Engineer: The target is Peptidase inhibitor 16 from Trichonephila inaurata madagascariensis.

Target sequence: MESDYLIEKISKDEALHSKSDKRHINDYGFSEEYKKQMLDVHNLYRGNVTPPAANMAFVEWDDYLAYLAQLWADRCVMAHGTPPGTEYPGGYYGQNLYLGAEPTGFEAAYMWYEEFQHYNMKTFYCKPFEKCGHYVQLAWFSSNKLGCGIRKCDDVYLIVCHYFTG

Starting minibinder: MYLSKKFTPKQLETIRTLVAASFDELPEYADKKEEAKEIVEKLKKIEEENKPEREKNPKLVEESESNKEYVKLLKKLLNLYI

Predicted starting complex, target first:
Amino acid sequence: MESDYLIEKISKDEALHSKSDKRHINDYGFSEEYKKQMLDVHNLYRGNVTPPAANMAFVEWDDYLAYLAQLWADRCVMAHGTPPGTEYPGGYYGQNLYLGAEPTGFEAAYMWYEEFQHYNMKTFYCKPFEKCGHYVQLAWFSSNKLGCGIRKCDDVYLIVCHYFTG
Amino acid sequence: MYLSKKFTPKQLETIRTLVAASFDELPEYADKKEEAKEIVEKLKKIEEENKPEREKNPKLVEESESNKEYVKLLKKLLNLYI
Repeated sequence: MESDYLIEKISKDEALHSKSDKRHINDYGFSEEYKKQMLDVHNLYRGNVTPPAANMAFVEWDDYLAYLAQLWADRCVMAHGTPPGTEYPGGYYGQNLYLGAEPTGFEAAYMWYEEFQHYNMKTFYCKPFEKCGHYVQLAWFSSNKLGCGIRKCDDVYLIVCHYFTG
Repeated sequence: MYLSKKFTPKQLETIRTLVAASFDELPEYADKKEEAKEIVEKLKKIEEENKPEREKNPKLVEESESNKEYVKLLKKLLNLYI
């Protein structure tokens, strides 16, 4: 609710103040506020893994990973993939996807994190018939770069996050 | 792909439409197209069965057993990508 209001408010303000400069690749991209939310929640959860990890890297925002994430989100394709004809200079990157009813980045990270309940980090075992890949990516100790995009696809939202190393 | 815990029935139909279209855009999933078609037809059947009540009592449809089955099938459709 408040997240929908904030995103809509930010979009309207950008359209009013900088239409030509912000006719930009996407009208539904992450605002600076949501970029900060996504960073903060990732670093919060990465600092709160089970068992605790002394060597967990702090993730920082990478604009190129975010650009690639936004290109993928803009296609409204409900599957993993990479934007055709592109590459990340650092090489391979990981990808988490989320479909939401509301444009809230923290909900995406929360749902990815919640997979910890099915995963044993010491043995790398995922409970049968469960999914753990989103948590494994979110909590990957050497990932130190994050970039996300968001796209309104009709009345639902696709959130894409890229991680390096992935 | 992770799904939010709560979507309206209209939003679920949007997801079905976009997921079905995604198979056409991703040639690496072409071998799953027949399975996807079968699931899509089941989803459409539930949509038609729920249509009168959705117009009358949309909240009841959101909480119904048929909507729970719809979500289960939609997750199955999404899992064809993975």

Analyst: All structures and binding outcomes here are inferred by computation, not measured.

Engineer: What does E25->K/I82->N do to the binder?

Analyst: It outperforms the start in silico and becomes the running best. Binder E25 forms a salt bridge with target R75; K25 instead hydrogen-bonds to that residue's backbone and rests against V77. Position 82 only grazes the target either way. The salt bridge seems dispensable, though neither edit is isolated.

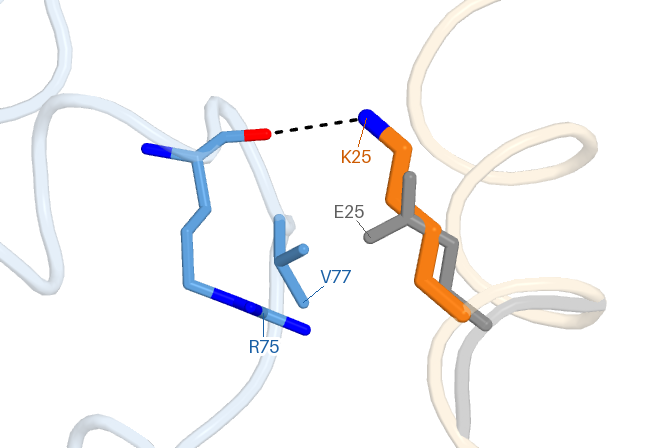
E25->K beside target R75 and V77, with the old side chain gray, the new orange and target residues blue. In every panel, a dashed line is a polar contact in that particular model; the text follows the consensus of the predictions, so the two can differ.

Engineer: How about M1->P/L18->E/Y81->R?

Analyst: That underperforms badly in silico, with no reliable pose. In the running best, M1 lies against target M78, L97, Y98, L99 and L158, L18 against M78 and C153, and Y81 against A79. Putting charges on these largely nonpolar surfaces could be costly, as could losing methionine's reach.

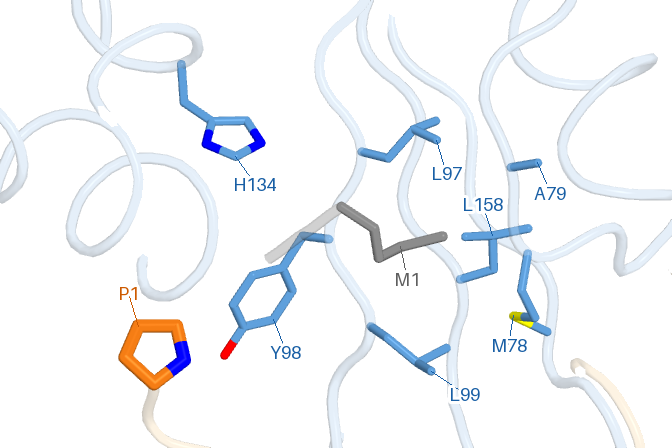
M1->P overlaid on the earlier pose, near target M78, L97 and L99.

Engineer: And F7->R/S22->V/L78->M?

Analyst: It underperforms by a wide margin in silico, and the binder docks differently. Its F7 leaves target L99, G100, A101 and V156, with R7 pairing with E107 instead. Binder positions 22 and 78 abandon target M78 for D40 and F106, respectively. Losing the aromatic anchor and serine's hydrogen bond may unseat the original pose.

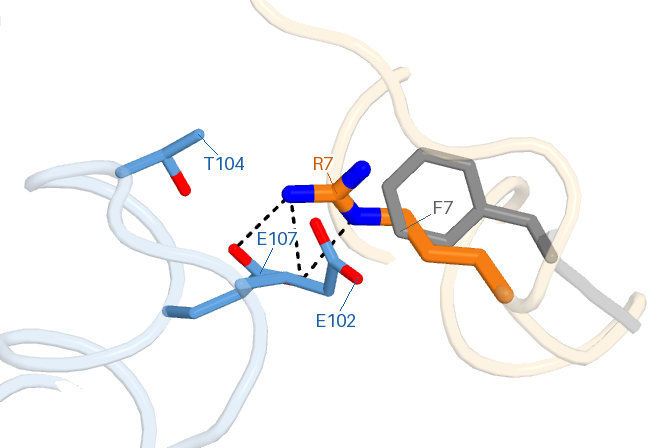
F7->R near target E102, T104 and E107, with the old binder overlaid on the new pose.

Engineer: What happens with Q11->R/S22->P?

Analyst: The design heavily underperforms in silico and finds no dependable pose. Binder Q11 normally hydrogen-bonds to the backbones of target A101 and D155, and S22 to that of M78. Arginine may fit poorly, while proline lacks serine's hydroxyl and could disrupt the first helix.

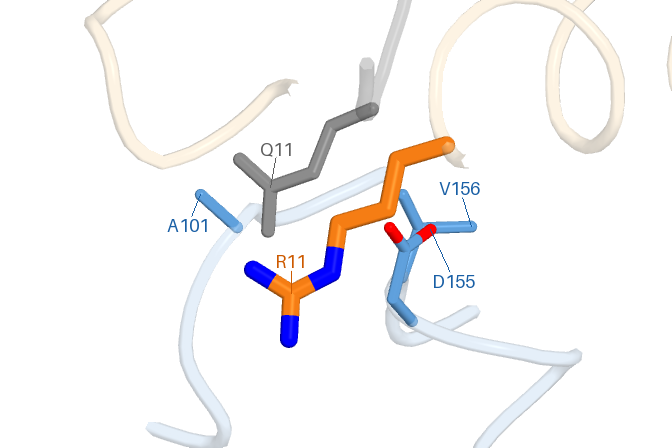
Q11->R overlaid on the earlier pose, beside target A101, D155 and V156.

Engineer: What about Y2->H/I15->V?

Analyst: This pair outperforms the running best in silico and is carried forward. In the binder's opening loop, H2 keeps tyrosine's backbone pairing with target L97 and L99, and adds hydrogen bonds to E115 and the M111 backbone. On the first helix, V15 retains target L99 but loses V156. Histidine's compact, polar ring is a plausible, unproven source of the gain.

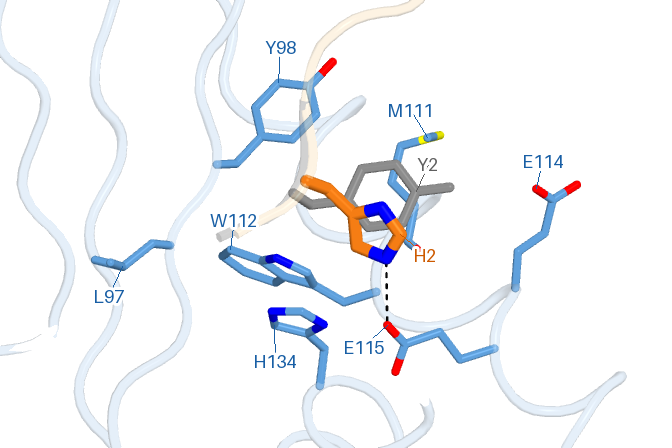
Y2->H among target Y98, M111, W112, E115 and H134.

Engineer: Does V15->A/L26->I change anything?

Analyst: It roughly ties in silico, so the running best stays. Binder A15 nearly loses touch with target L99, while I26 adds W72 to leucine's contact with V77. Hydrogen bonds to target R75 and K131 also disappear, so gains and losses may cancel.

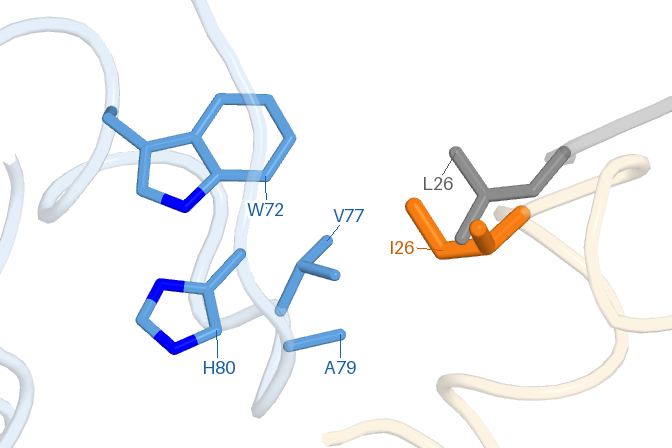
L26->I near target W72, V77, A79 and H80.

Engineer: How does F7->W/L26->F fare?

Analyst: It underperforms in silico. Binder W7 covers the same target residues as phenylalanine, and F26 adds W72 and A79. However, binder L18 loses target C153 and S22 loses V77, suggesting that the larger rings displace the helix.

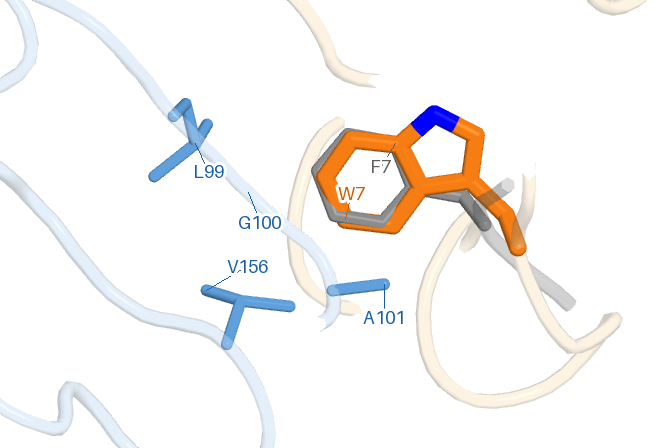
F7->W against target L99, G100, A101 and V156.

Engineer: And K10->N/Q11->W?

Analyst: In silico, this underperforms the running best. Binder N10 gives up lysine's salt bridge with target D155. W11 spreads onto target L99 and G100 but loses glutamine's hydrogen bond to A101, and binder F7 comes off L99. The extra bulk apparently fails to repay the lost polar contacts.

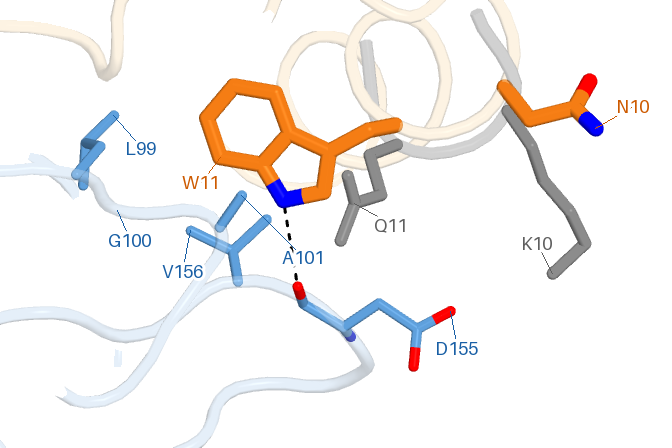
Q11->W/K10->N near target A101, D155 and V156, with the old binder overlaid on the new pose.

Engineer: What comes of L3->V/L18->I?

Analyst: The design underperforms in silico. Binder V3 still meets target L99, while I18 keeps M78 and trades C153 for V77 and L99. Binder H2 also loses its packing against target E115. Branching close to the backbone may alter the fit, despite the similar chemistry.

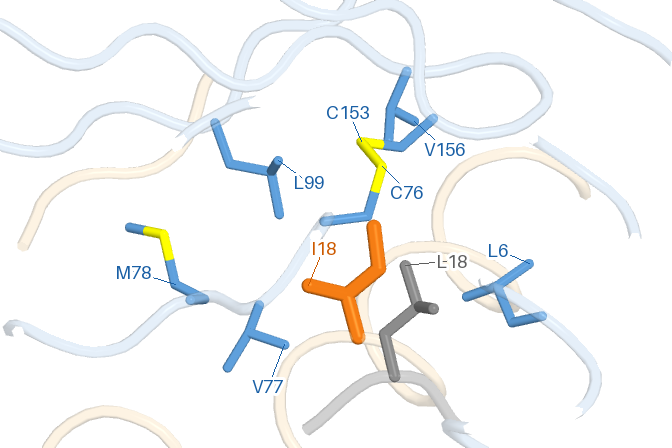
L18->I among target V77, M78, L99 and C153.

Engineer: What about F7->Y/K25->V?

Analyst: Those edits underperform in silico. Binder Y7 gains a hydrogen bond to the target L99 backbone but stops packing against G100. V25 cannot make lysine's bond to the target R75 backbone and only brushes V77. Either loss could be responsible.

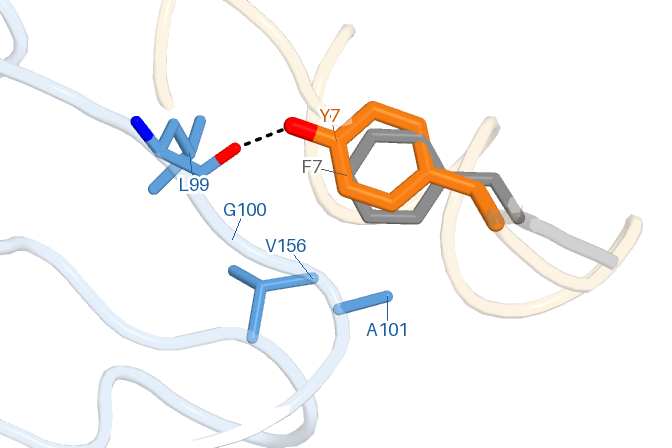
F7->Y beside target L99, G100, A101 and V156, with the old binder overlaid on the new pose.

Engineer: And T14->Q/V19->L/N82->I?

Analyst: It underperforms sharply in silico. Binder Q14 still hydrogen-bonds to target D155 but loses threonine's packing against D154 and V156. L19 stays on target M78, and the restored I82 meets K131. These modest changes don't explain so large a drop.

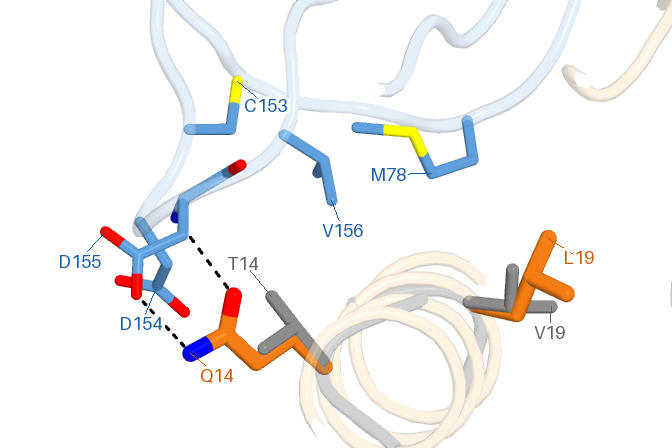
T14->Q/V19->L near target M78, D154, D155 and V156.

Engineer: How does S4->R/K5->F/S22->V do?

Analyst: It underperforms severely in silico, without a trustworthy pose. Binder S4 normally sits against target G100 and A101, where arginine may lack room, and K5 lies on M111. Replacing binder S22 again removes its hydroxyl near target M78, but that edit always has company, so its share is unclear.

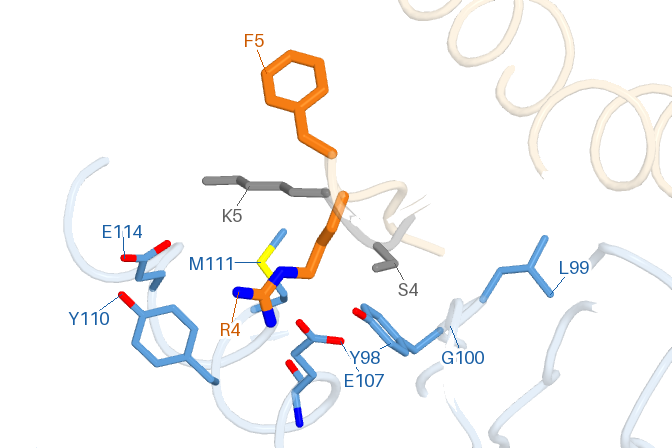
S4->R/K5->F overlaid on the earlier pose, near target G100, E107 and M111.

Engineer: What does M1->I/H2->Y/L18->M give?

Analyst: A design that underperforms in silico. Binder I1 keeps methionine's packing but loses the hydrogen bond to target H134. Y2 still bonds to target E115, but no longer to the L97 and M111 backbones. M18 adds target C76, so the thinner hydrogen bonding at the binder's tip seems the likelier cause.

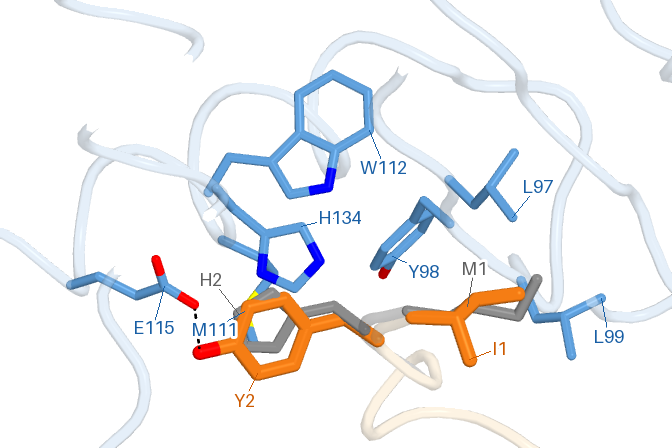
H2->Y/M1->I beside target L97, M111, E115 and H134.

Engineer: And S4->G/T17->K/Y81->N?

Analyst: This outperforms in silico, becoming the running best. Binder G4 sheds serine's packing against target G100 and A101 but keeps the backbone pairing with L99. N81, on the fourth helix, replaces tyrosine's packing against target M78 with a hydrogen bond to its backbone. Position 17 makes no lasting contact either way. Smaller side chains may let the binder settle differently, as its M1 now reaches target A79 and H80.

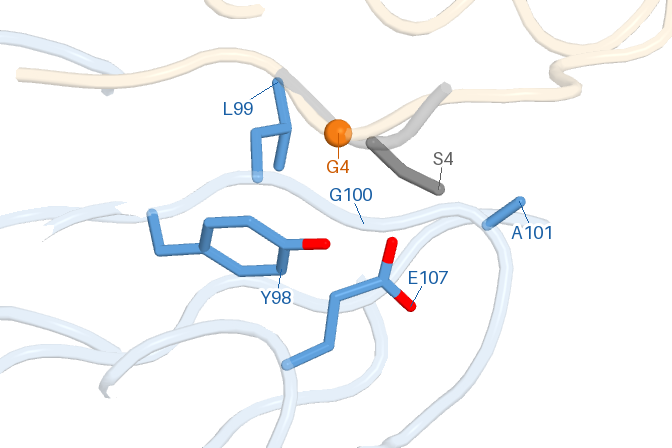
S4->G beside target L99, G100 and A101.

Engineer: What about M1->A/K5->A/L26->F?

Analyst: In silico, it underperforms. Binder A1 keeps the hydrogen bond to target H134 but loses A79 and H80, and A5 loses M111. F26 adds target V77 alongside W72, which apparently cannot make up for the shortened side chains.

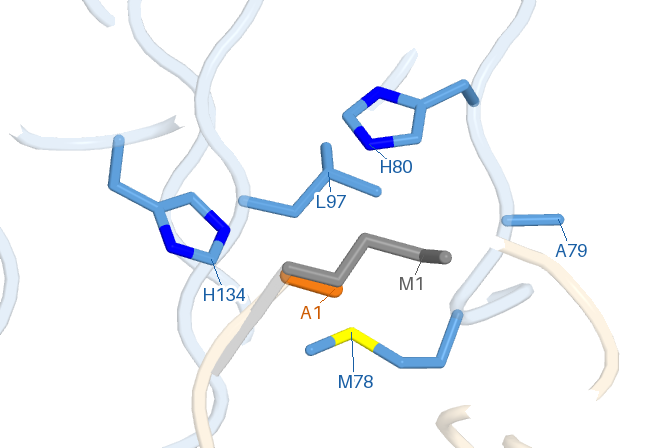
M1->A near target M78, A79, H80, L97 and H134.

Engineer: Which design is best overall?

Analyst: The one combining Y2->H/S4->G/I15->V/T17->K/E25->K/Y81->N/I82->N. It far outperforms the start in silico, with a confidently predicted interface.

Final sequence: MHLGKKFTPKQLETVRKLVAASFDKLPEYADKKEEAKEIVEKLKKIEEENKPEREKNPKLVEESESNKEYVKLLKKLLNLNN

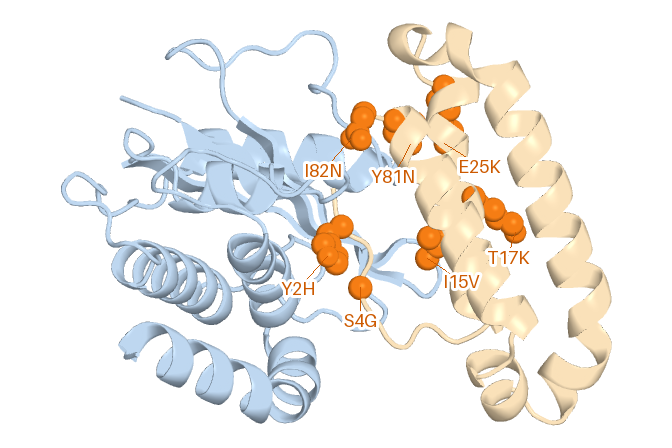
The final complex, with the target pale blue, the binder pale orange and side chains changed from the start as orange spheres.

Engineer: So what does this target want from a binder?

Analyst: The predictions favor an opening loop that pairs its backbone with target L97 and L99, carrying a long methionine at binder position 1, histidine at 2 and a tiny residue at 4. They favor nonpolar binder residues L3, F7, V15, L18 and V19 over the target patch formed by M78, L99, C153 and V156. Around it, binder K10, Q11 and T14 offer polar partners to target D155, and N81 to the M78 backbone.

Since the edits come in groups, the cautions are tentative: avoid charges at binder positions 7 and 18, bulk at 4 and 11, larger rings at 7, phenylalanine at 26, and valine or proline at 22.